User: The target is a replicative helicase inhibitor G39P N-terminal domain-containing protein, or possibly one domain of it: MTEWIETSALVLAKCASNDPWFPNPSQAMVIAWAEIFSTSHLTREDLLAGVTRAYRTEDAGYRPLPASIVKHARAGYFESLADLPDERRESMEDAAHALMEIGIQPPDAHKYVRRIVLGRTPPFQLTTEQDTEFRDILAERQAIKSMPPKPLDVSRAFHRPTPSKASDAQP

The starting binder is a 78-residue minibinder: SNKEKAEAAVEKYRPVLELALTEEEIEWAIEEIEEQAEKTDLTAEEIALQIIGNHIRGFGFFGREVMRKVREVQAASQ

Computed backbone of the complex, before any changes:
Amino acid sequence: MTEWIETSALVLAKCASNDPWFPNPSQAMVIAWAEIFSTSHLTREDLLAGVTRAYRTEDAGYRPLPASIVKHARAGYFESLADLPDERRESMEDAAHALMEIGIQPPDAHKYVRRIVLGRTPPFQLTTEQDTEFRDILAERQAIKSMPPKPLDVSRAFHRPTPSKASDAQP
Amino acid sequence: SNKEKAEAAVEKYRPVLELALTEEEIEWAIEEIEEQAEKTDLTAEEIALQIIGNHIRGFGFFGREVMRKVREVQAASQ
């Protein structure tokens, strides 16, 4: 709950940064919002991005309620995934498959990859041995596809999205 | 209601959604489908198929498995 209290305070501070008429939050308000966020299964990163999306897209007169922030955080998650380029999606499939080969169940493997690609905290950590095996499997897959390889760097995180167009494809 | 339609669409395509989404993400999809159905002319089922195509379908083997499951669901609902 302490982490959720801190998250709530940061969300409220960000709201206040966007709205000079935003009321000073009471301790009761911080606690109430923290309770709602604690059941959302969203991270601090997700919720803060939700604040940004809310103020970018809502009309004048918008009042940021905690349920509205949660809704914007979820919508922003799906929107960010929909905006990923096809090349990134292919890299994500290779990475998810490599995780499944080391024994990670498919939904968890795909969620892990989605979090990393979005620059968010993954839902679990790989052991050193898992990380090594994962990297070896992924490198082997890239080598097999290797006629025009663009190596995926997975040692810490996936590439930031590159804005290359399909016109760069080989003839 | 749009919520009921979103829940029904998710239950219809749950065998596909479970290939790549956790239960938490499936619950999030219900709310996204409800919201998009209020803002667009798309049906809940059409939005569910967009989520599958945009967020789950990859290229290669996994993409083919996803689409095979979609066809199975659609055939079973005939």

What is the site like?

Reply: It is mostly helical, with aromatic target residues such as Tyr77 and Phe78 and charged ones such as Arg89, Glu93 and Arg114. All structures and outcomes here come from computation, not measurement. The starting binder, our first parent, has no reliably predicted placement.

User: What comes of changing the binder's Ala20 to Lys in helix 1, Glu25 to Gly in helix 2 and Phe62 to Gly in helix 4?

Reply: The variant is predicted to bind more weakly. Glycine may loosen the helices, but neither design docks convincingly, so contacts offer no explanation.

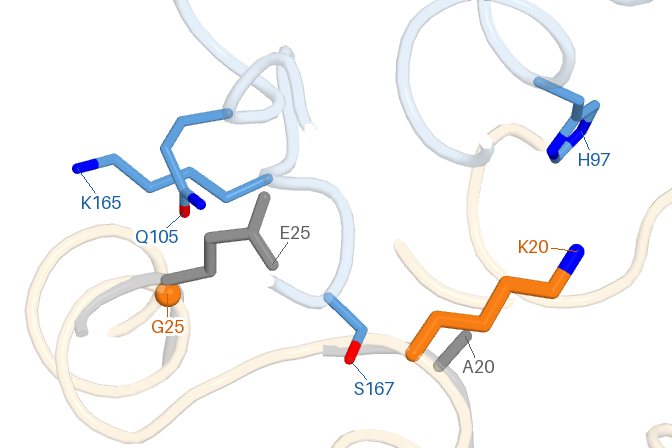
Glu25 to Gly and Ala20 to Lys near target His97 and Gln105, with old side chains gray, new ones orange and target residues blue. Each close-up shows one of several predicted models, with close polar atoms joined by dashes; the text follows the consensus of the predictions, so the two can differ.

User: And Glu25 to His and Ala29 to Met in helix 2, with His55 to Tyr in helix 3?

Reply: The modelled interface deteriorates. The added bulk brings no dependable contacts.

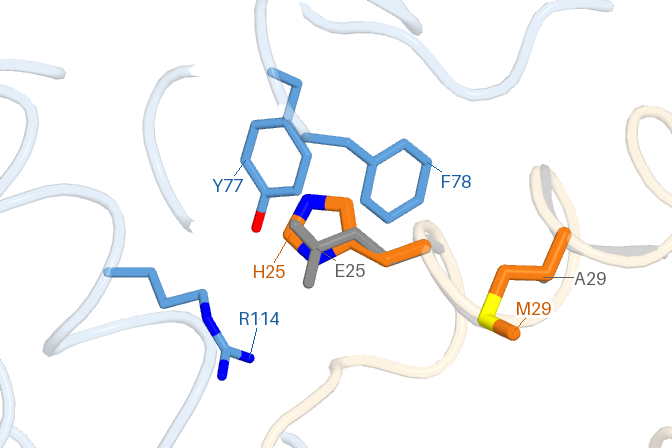
Glu25 to His and Ala29 to Met, with target Tyr77, Phe78 and Arg114.

User: What about Trp28 to Tyr and Glu32 to Ile in helix 2, plus Phe59 to Ile in a loop?

Reply: Predicted binding is weaker. Two aromatic side chains shrink, but with the placement uncertain, the cause is unclear.

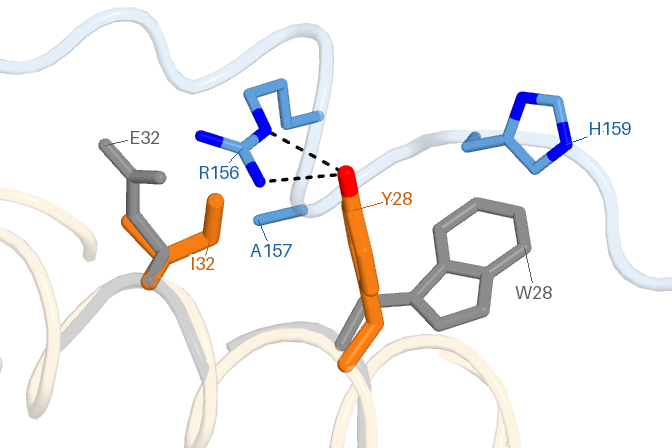
Trp28 to Tyr and Glu32 to Ile, with target Arg156, Ala157 and His159.

User: Suppose Trp28 to Tyr comes with Gly58 to Asn and Phe59 to Tyr in that loop?

Reply: This variant is also expected to bind more weakly. The loop becomes more polar, and the binder still finds no definite position.

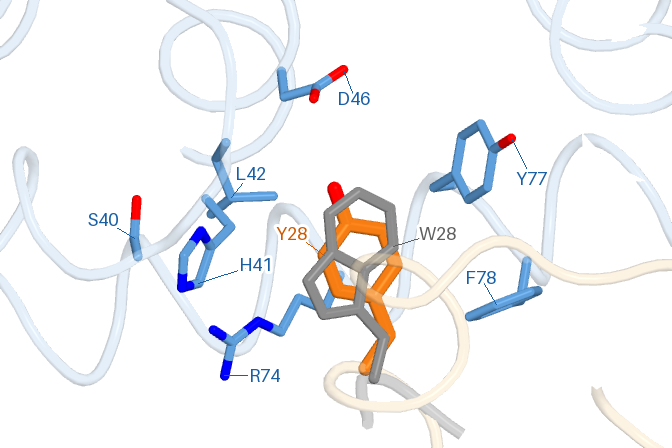
Trp28 to Tyr, with target Leu42, Arg74 and Phe78.

User: How about Glu25 to Trp, Asn54 to Ser in helix 3 and Phe61 to Tyr in helix 4?

Reply: The modelled interface deteriorates, and the docking is too uncertain to say why.

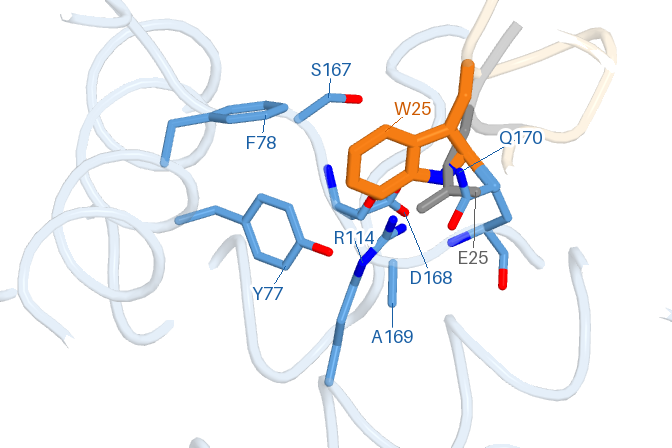
Glu25 to Trp, with target Tyr77, Phe78 and Arg114.

User: What do Thr22 to Asp in a loop, His55 to Phe and Phe62 to Tyr do?

Reply: Predicted binding is about unchanged, though contacts now emerge. Asp22 forms a salt bridge with target Lys111, Phe55 rests against target Phe78, Leu81 and Arg114, and Tyr62 meets target His110. These bring no clear gain, so the starting binder remains the parent.

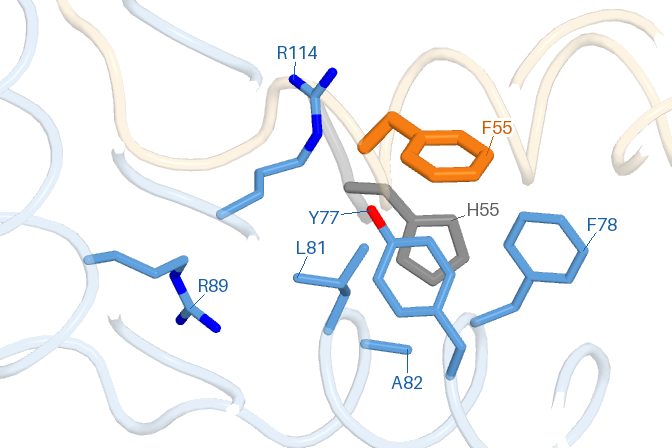
His55 to Phe, with target Phe78, Leu81 and Arg114.

User: And Glu24 to His and Glu25 to Arg in helix 2, with Phe62 to Val?

Reply: The variant is predicted to bind more weakly. Helix 2 loses negative charge, which might matter against a site rich in arginine, but there are no trustworthy contacts to check.

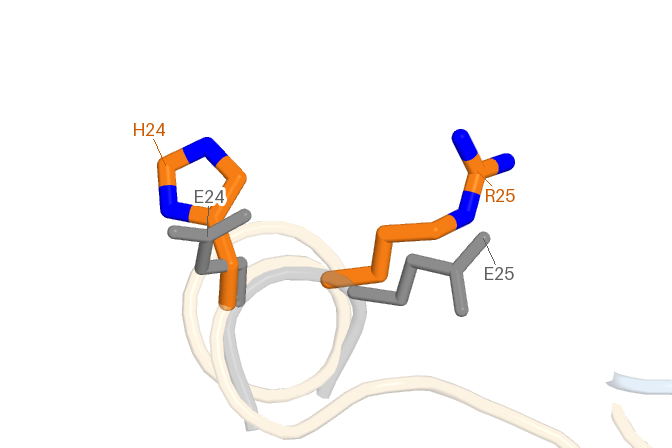
Glu25 to Arg and Glu24 to His, with no target residue near enough to draw.

User: What about Glu25 to Leu, Arg57 to Lys in the loop after helix 3, and Phe62 to Trp?

Reply: The modelled interface improves greatly, and this variant becomes the parent. The previously unsettled binder now docks, with Leu25 against target Tyr77. Lys57 lies along target Arg89, with a hydrogen bond involving the backbone. Trp62 covers target Pro106, Pro107 and His110, rings that plausibly suit its broad, flat face. The replacements arrive together, so none earns the credit alone.

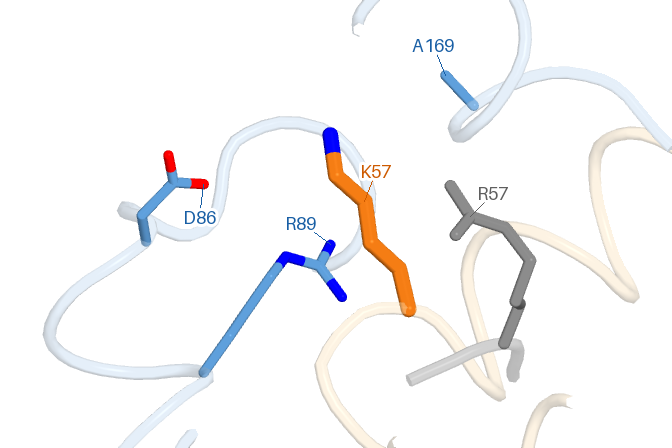
Arg57 to Lys, with target Asp86 and Arg89.

User: From there, what follows from Leu19 to Phe in helix 1, Leu25 to Ala and Ala29 to Glu?

Reply: Predicted binding is much weaker, and the defined placement is lost. In the parent, Leu19 grazes target Pro107 and Lys111, Leu25 leans on target Tyr77, and Ala29 just reaches target Phe78. Shortening residue 25 while putting a charge beside Phe78 may spoil the fit on that aromatic patch, though Phe19 could contribute.

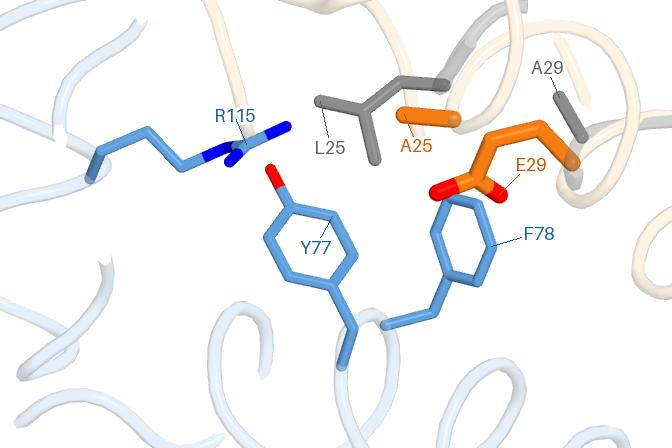
Leu25 to Ala and Ala29 to Glu, overlaid on the parent's pose, with target Tyr77 and Phe78.

User: And Ala20 to Val, Glu32 to Tyr, and Ile56 to Val in helix 3?

Reply: This variant is predicted to bind more tightly and becomes the parent. Glu32 lies against target Phe78, whereas Tyr32 reaches both Phe78 and Ala75, probably a better match for that nonpolar surface. Residue 20 keeps its backbone hydrogen bond to target Arg114, and residue 56 has no consistent contact either way.

Elsewhere, binder Ala29 settles onto target Phe78 and binder Glu35 pairs with target Arg53. Binder Thr22 leaves target Lys111, and binder Trp28 leaves target His41 and Tyr77. Tyr32 is a plausible source of the gain, but is never tested alone.

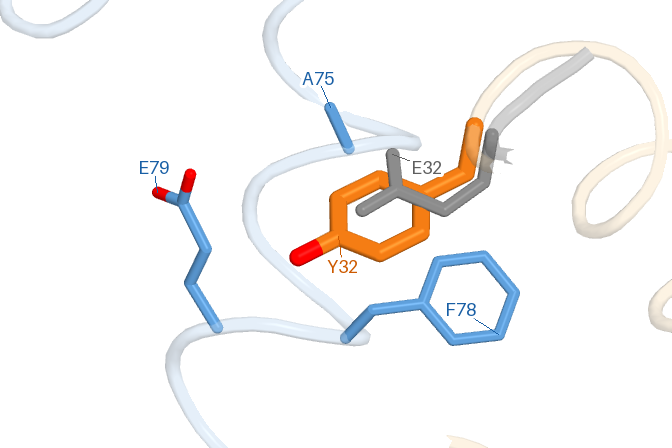
Glu32 to Tyr, with target Ala75, Phe78 and Glu79.

User: What about Glu24 to Asp, Leu25 to Glu and Asn54 to Asp?

Reply: The modelled interface holds roughly steady, so the parent stays. Residue 24 still touches target His41, and residue 54 still meets target Ala82 and Arg89. Glu25 keeps the contact with target Tyr77 and adds salt bridges to target Arg114 and Arg115, while binder Trp28 regains Tyr77. Possibly offsetting this, binder Glu31 loses its salt bridge to target Arg74, and binder His55 its backbone hydrogen bond to Arg114.

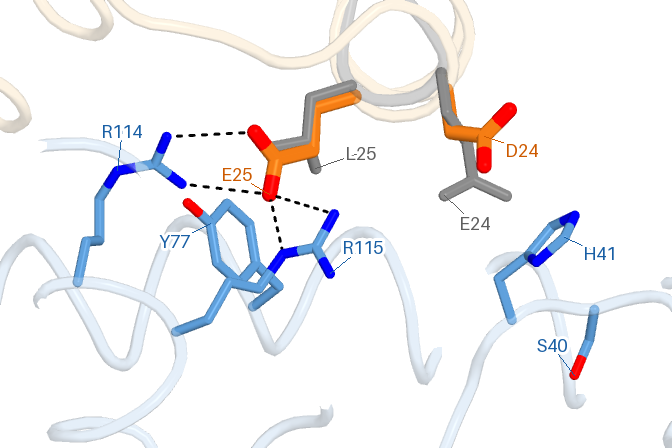
Leu25 to Glu and Glu24 to Asp, with target His41, Tyr77, Arg114 and Arg115.

User: And Leu25 to Glu and Asn54 to Asp with Gly60 to Ser in helix 4?

Reply: Predicted binding again barely moves, and the parent is retained. The same salt bridges form, and Ser60 adds a hydrogen bond to target Glu93 beside the existing backbone one. Binder Trp28 regains target Tyr77, but His55 again loses its backbone bond to target Arg114, and Thr22 leaves target Pro123. Exposed polar contacts compete with water, which may limit their value. Position 25 evidently need not be hydrophobic.

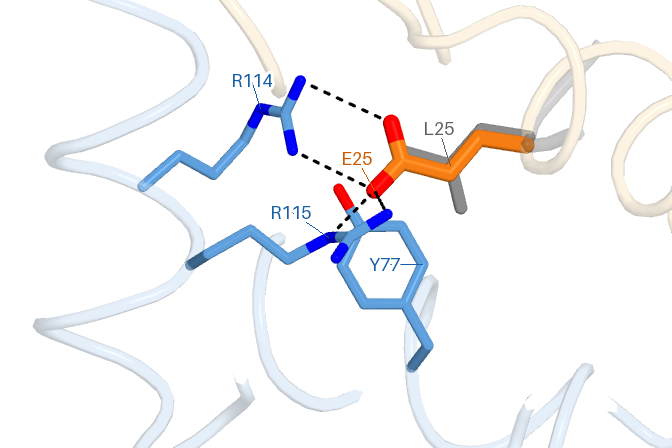
Leu25 to Glu, with target Tyr77, Arg114 and Arg115.

User: How do Leu19 to Glu, His55 to Phe and Lys57 to Arg fare?

Reply: The modelled interface deteriorates sharply, leaving no reliable placement. The parent's His55 nestles among target Tyr77, Phe78, Leu81 and Arg114 and hydrogen-bonds to Tyr77, which a phenylalanine ring cannot do. Yet Phe55 appears in an earlier variant with no net loss, so it may not be the whole cause. Arg57 restores a bulkier positive group where Lys57 already sits near target Arg89, and Glu19 puts a charge at a lightly touching position.

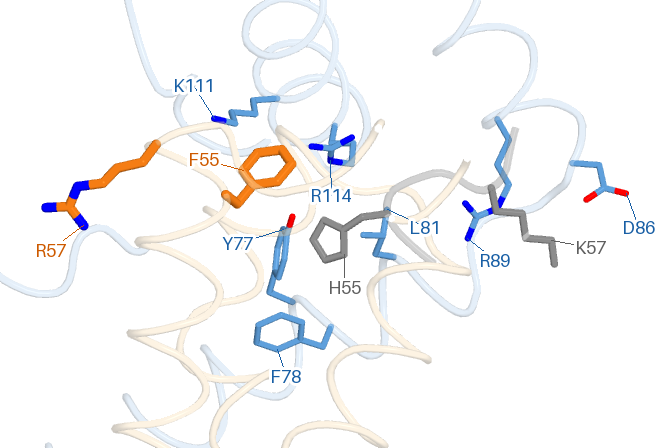
His55 to Phe and Lys57 to Arg, overlaid on the parent's pose, with target Tyr77, Phe78, Arg89 and Arg114.

User: What about Val20 to Thr, Leu21 to Phe in the adjoining loop, and Glu31 to Tyr in helix 2?

Reply: The variant is expected to bind far more weakly, and its docking becomes uncertain. Tyr31 cannot keep Glu31's salt bridge to target Arg74, although an earlier variant loses that bridge with little net effect. Phe21 might crowd target Lys111 and Arg114, which Leu21 only brushes, or Thr20 might disturb the neighbouring backbone bond to Arg114.

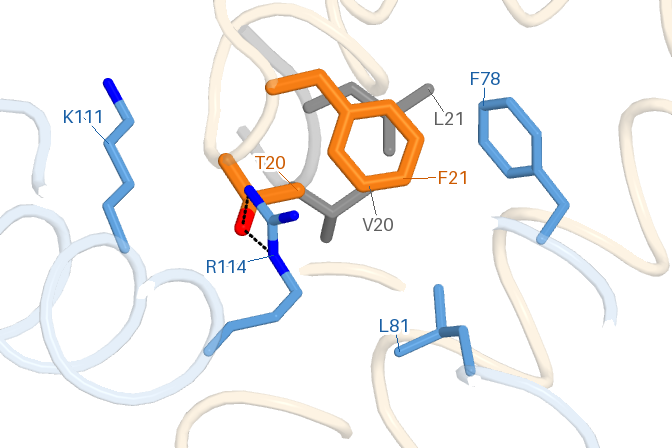
Val20 to Thr and Leu21 to Phe, with target Lys111 and Arg114.

User: And Glu18 to Tyr and Leu19 to Trp in helix 1, with Phe59 to Lys?

Reply: Predicted binding weakens. Residue 18 keeps its backbone hydrogen bond to target Lys111, and residue 19 stays peripheral. Phe59, however, fits among target Met92, Glu93, His110, Val113 and Arg114, while Lys59 makes no lasting contact. Vacating that partly nonpolar pocket is the likeliest cause. Binder Lys57 also loses its backbone bond to target Arg89, though Tyr32 gains contact with target Glu79.

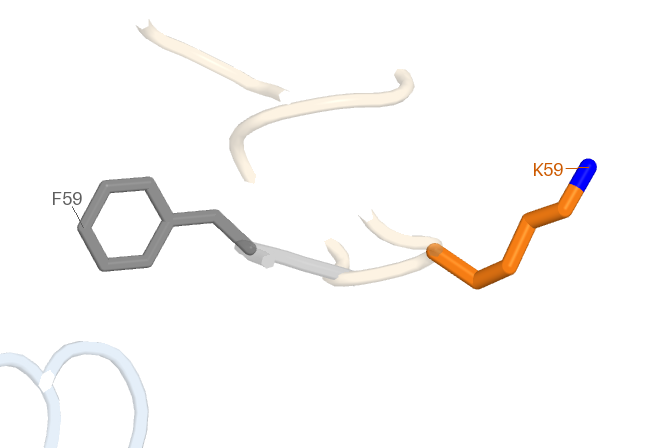
Phe59 to Lys, with no target residue near enough to draw.

User: What happens with Leu19 to Tyr, Leu25 to Gln and Trp62 to Val?

Reply: The modelled interface deteriorates. Tyr19 now rests on target Pro107, and both Gln25 and binder Trp28 touch target Tyr77. But Val62 reaches only target His110, giving up tryptophan's coverage of Pro106 and Pro107, which probably outweighs the gains.

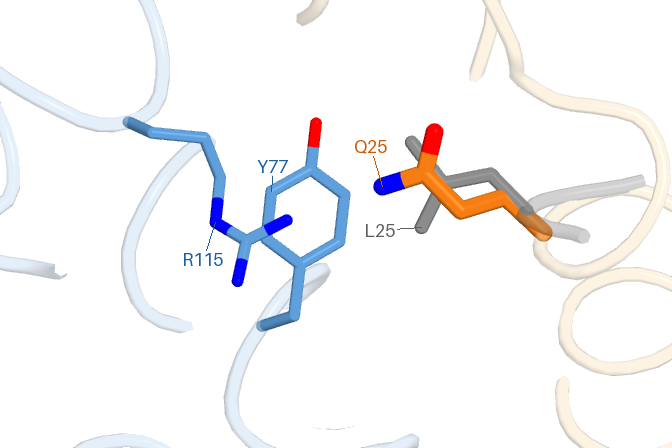
Leu25 to Gln, with target Tyr77 and Arg115.

User: Which design comes out best overall?

Reply: The current parent, carrying Ala20 to Val, Glu25 to Leu, Glu32 to Tyr, Ile56 to Val, Arg57 to Lys and Phe62 to Trp. It is predicted to bind far more tightly than the start, with a confidently modelled interface: SNKEKAEAAVEKYRPVLELVLTEELIEWAIEYIEEQAEKTDLTAEEIALQIIGNHVKGFGFWGREVMRKVREVQAASQ

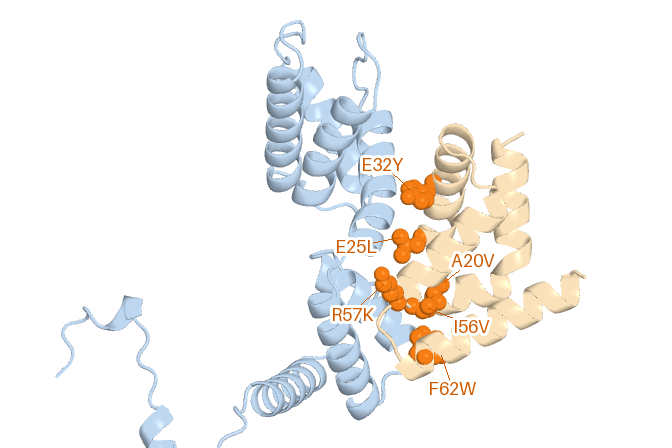
The final complex, with the target pale blue, the binder pale orange and side chains that differ from the start as orange spheres.

User: So what does this target want from a binder?

Reply: The predictions favor broad aromatic coverage, though the evidence comes from grouped replacements. Binder Trp28 and Tyr32, with a small Ala29, gather around target Phe78. His55 combines packing with a hydrogen bond to target Tyr77. Phe59 fills the pocket by target Met92 and Val113, and Trp62 spans target Pro106, Pro107 and His110.

At binder position 25, leucine or glutamate can reach target Tyr77. Lys57 lies beside target Arg89, while binder Glu31 and Glu35 pair with target Arg74 and Arg53, although further salt bridges bring no clear predicted gain.

The predictions argue against a charge at 29 or 59, a small side chain at 25 or 62, and extra bulk at 21. They also advise caution in replacing His55 and Lys57 together.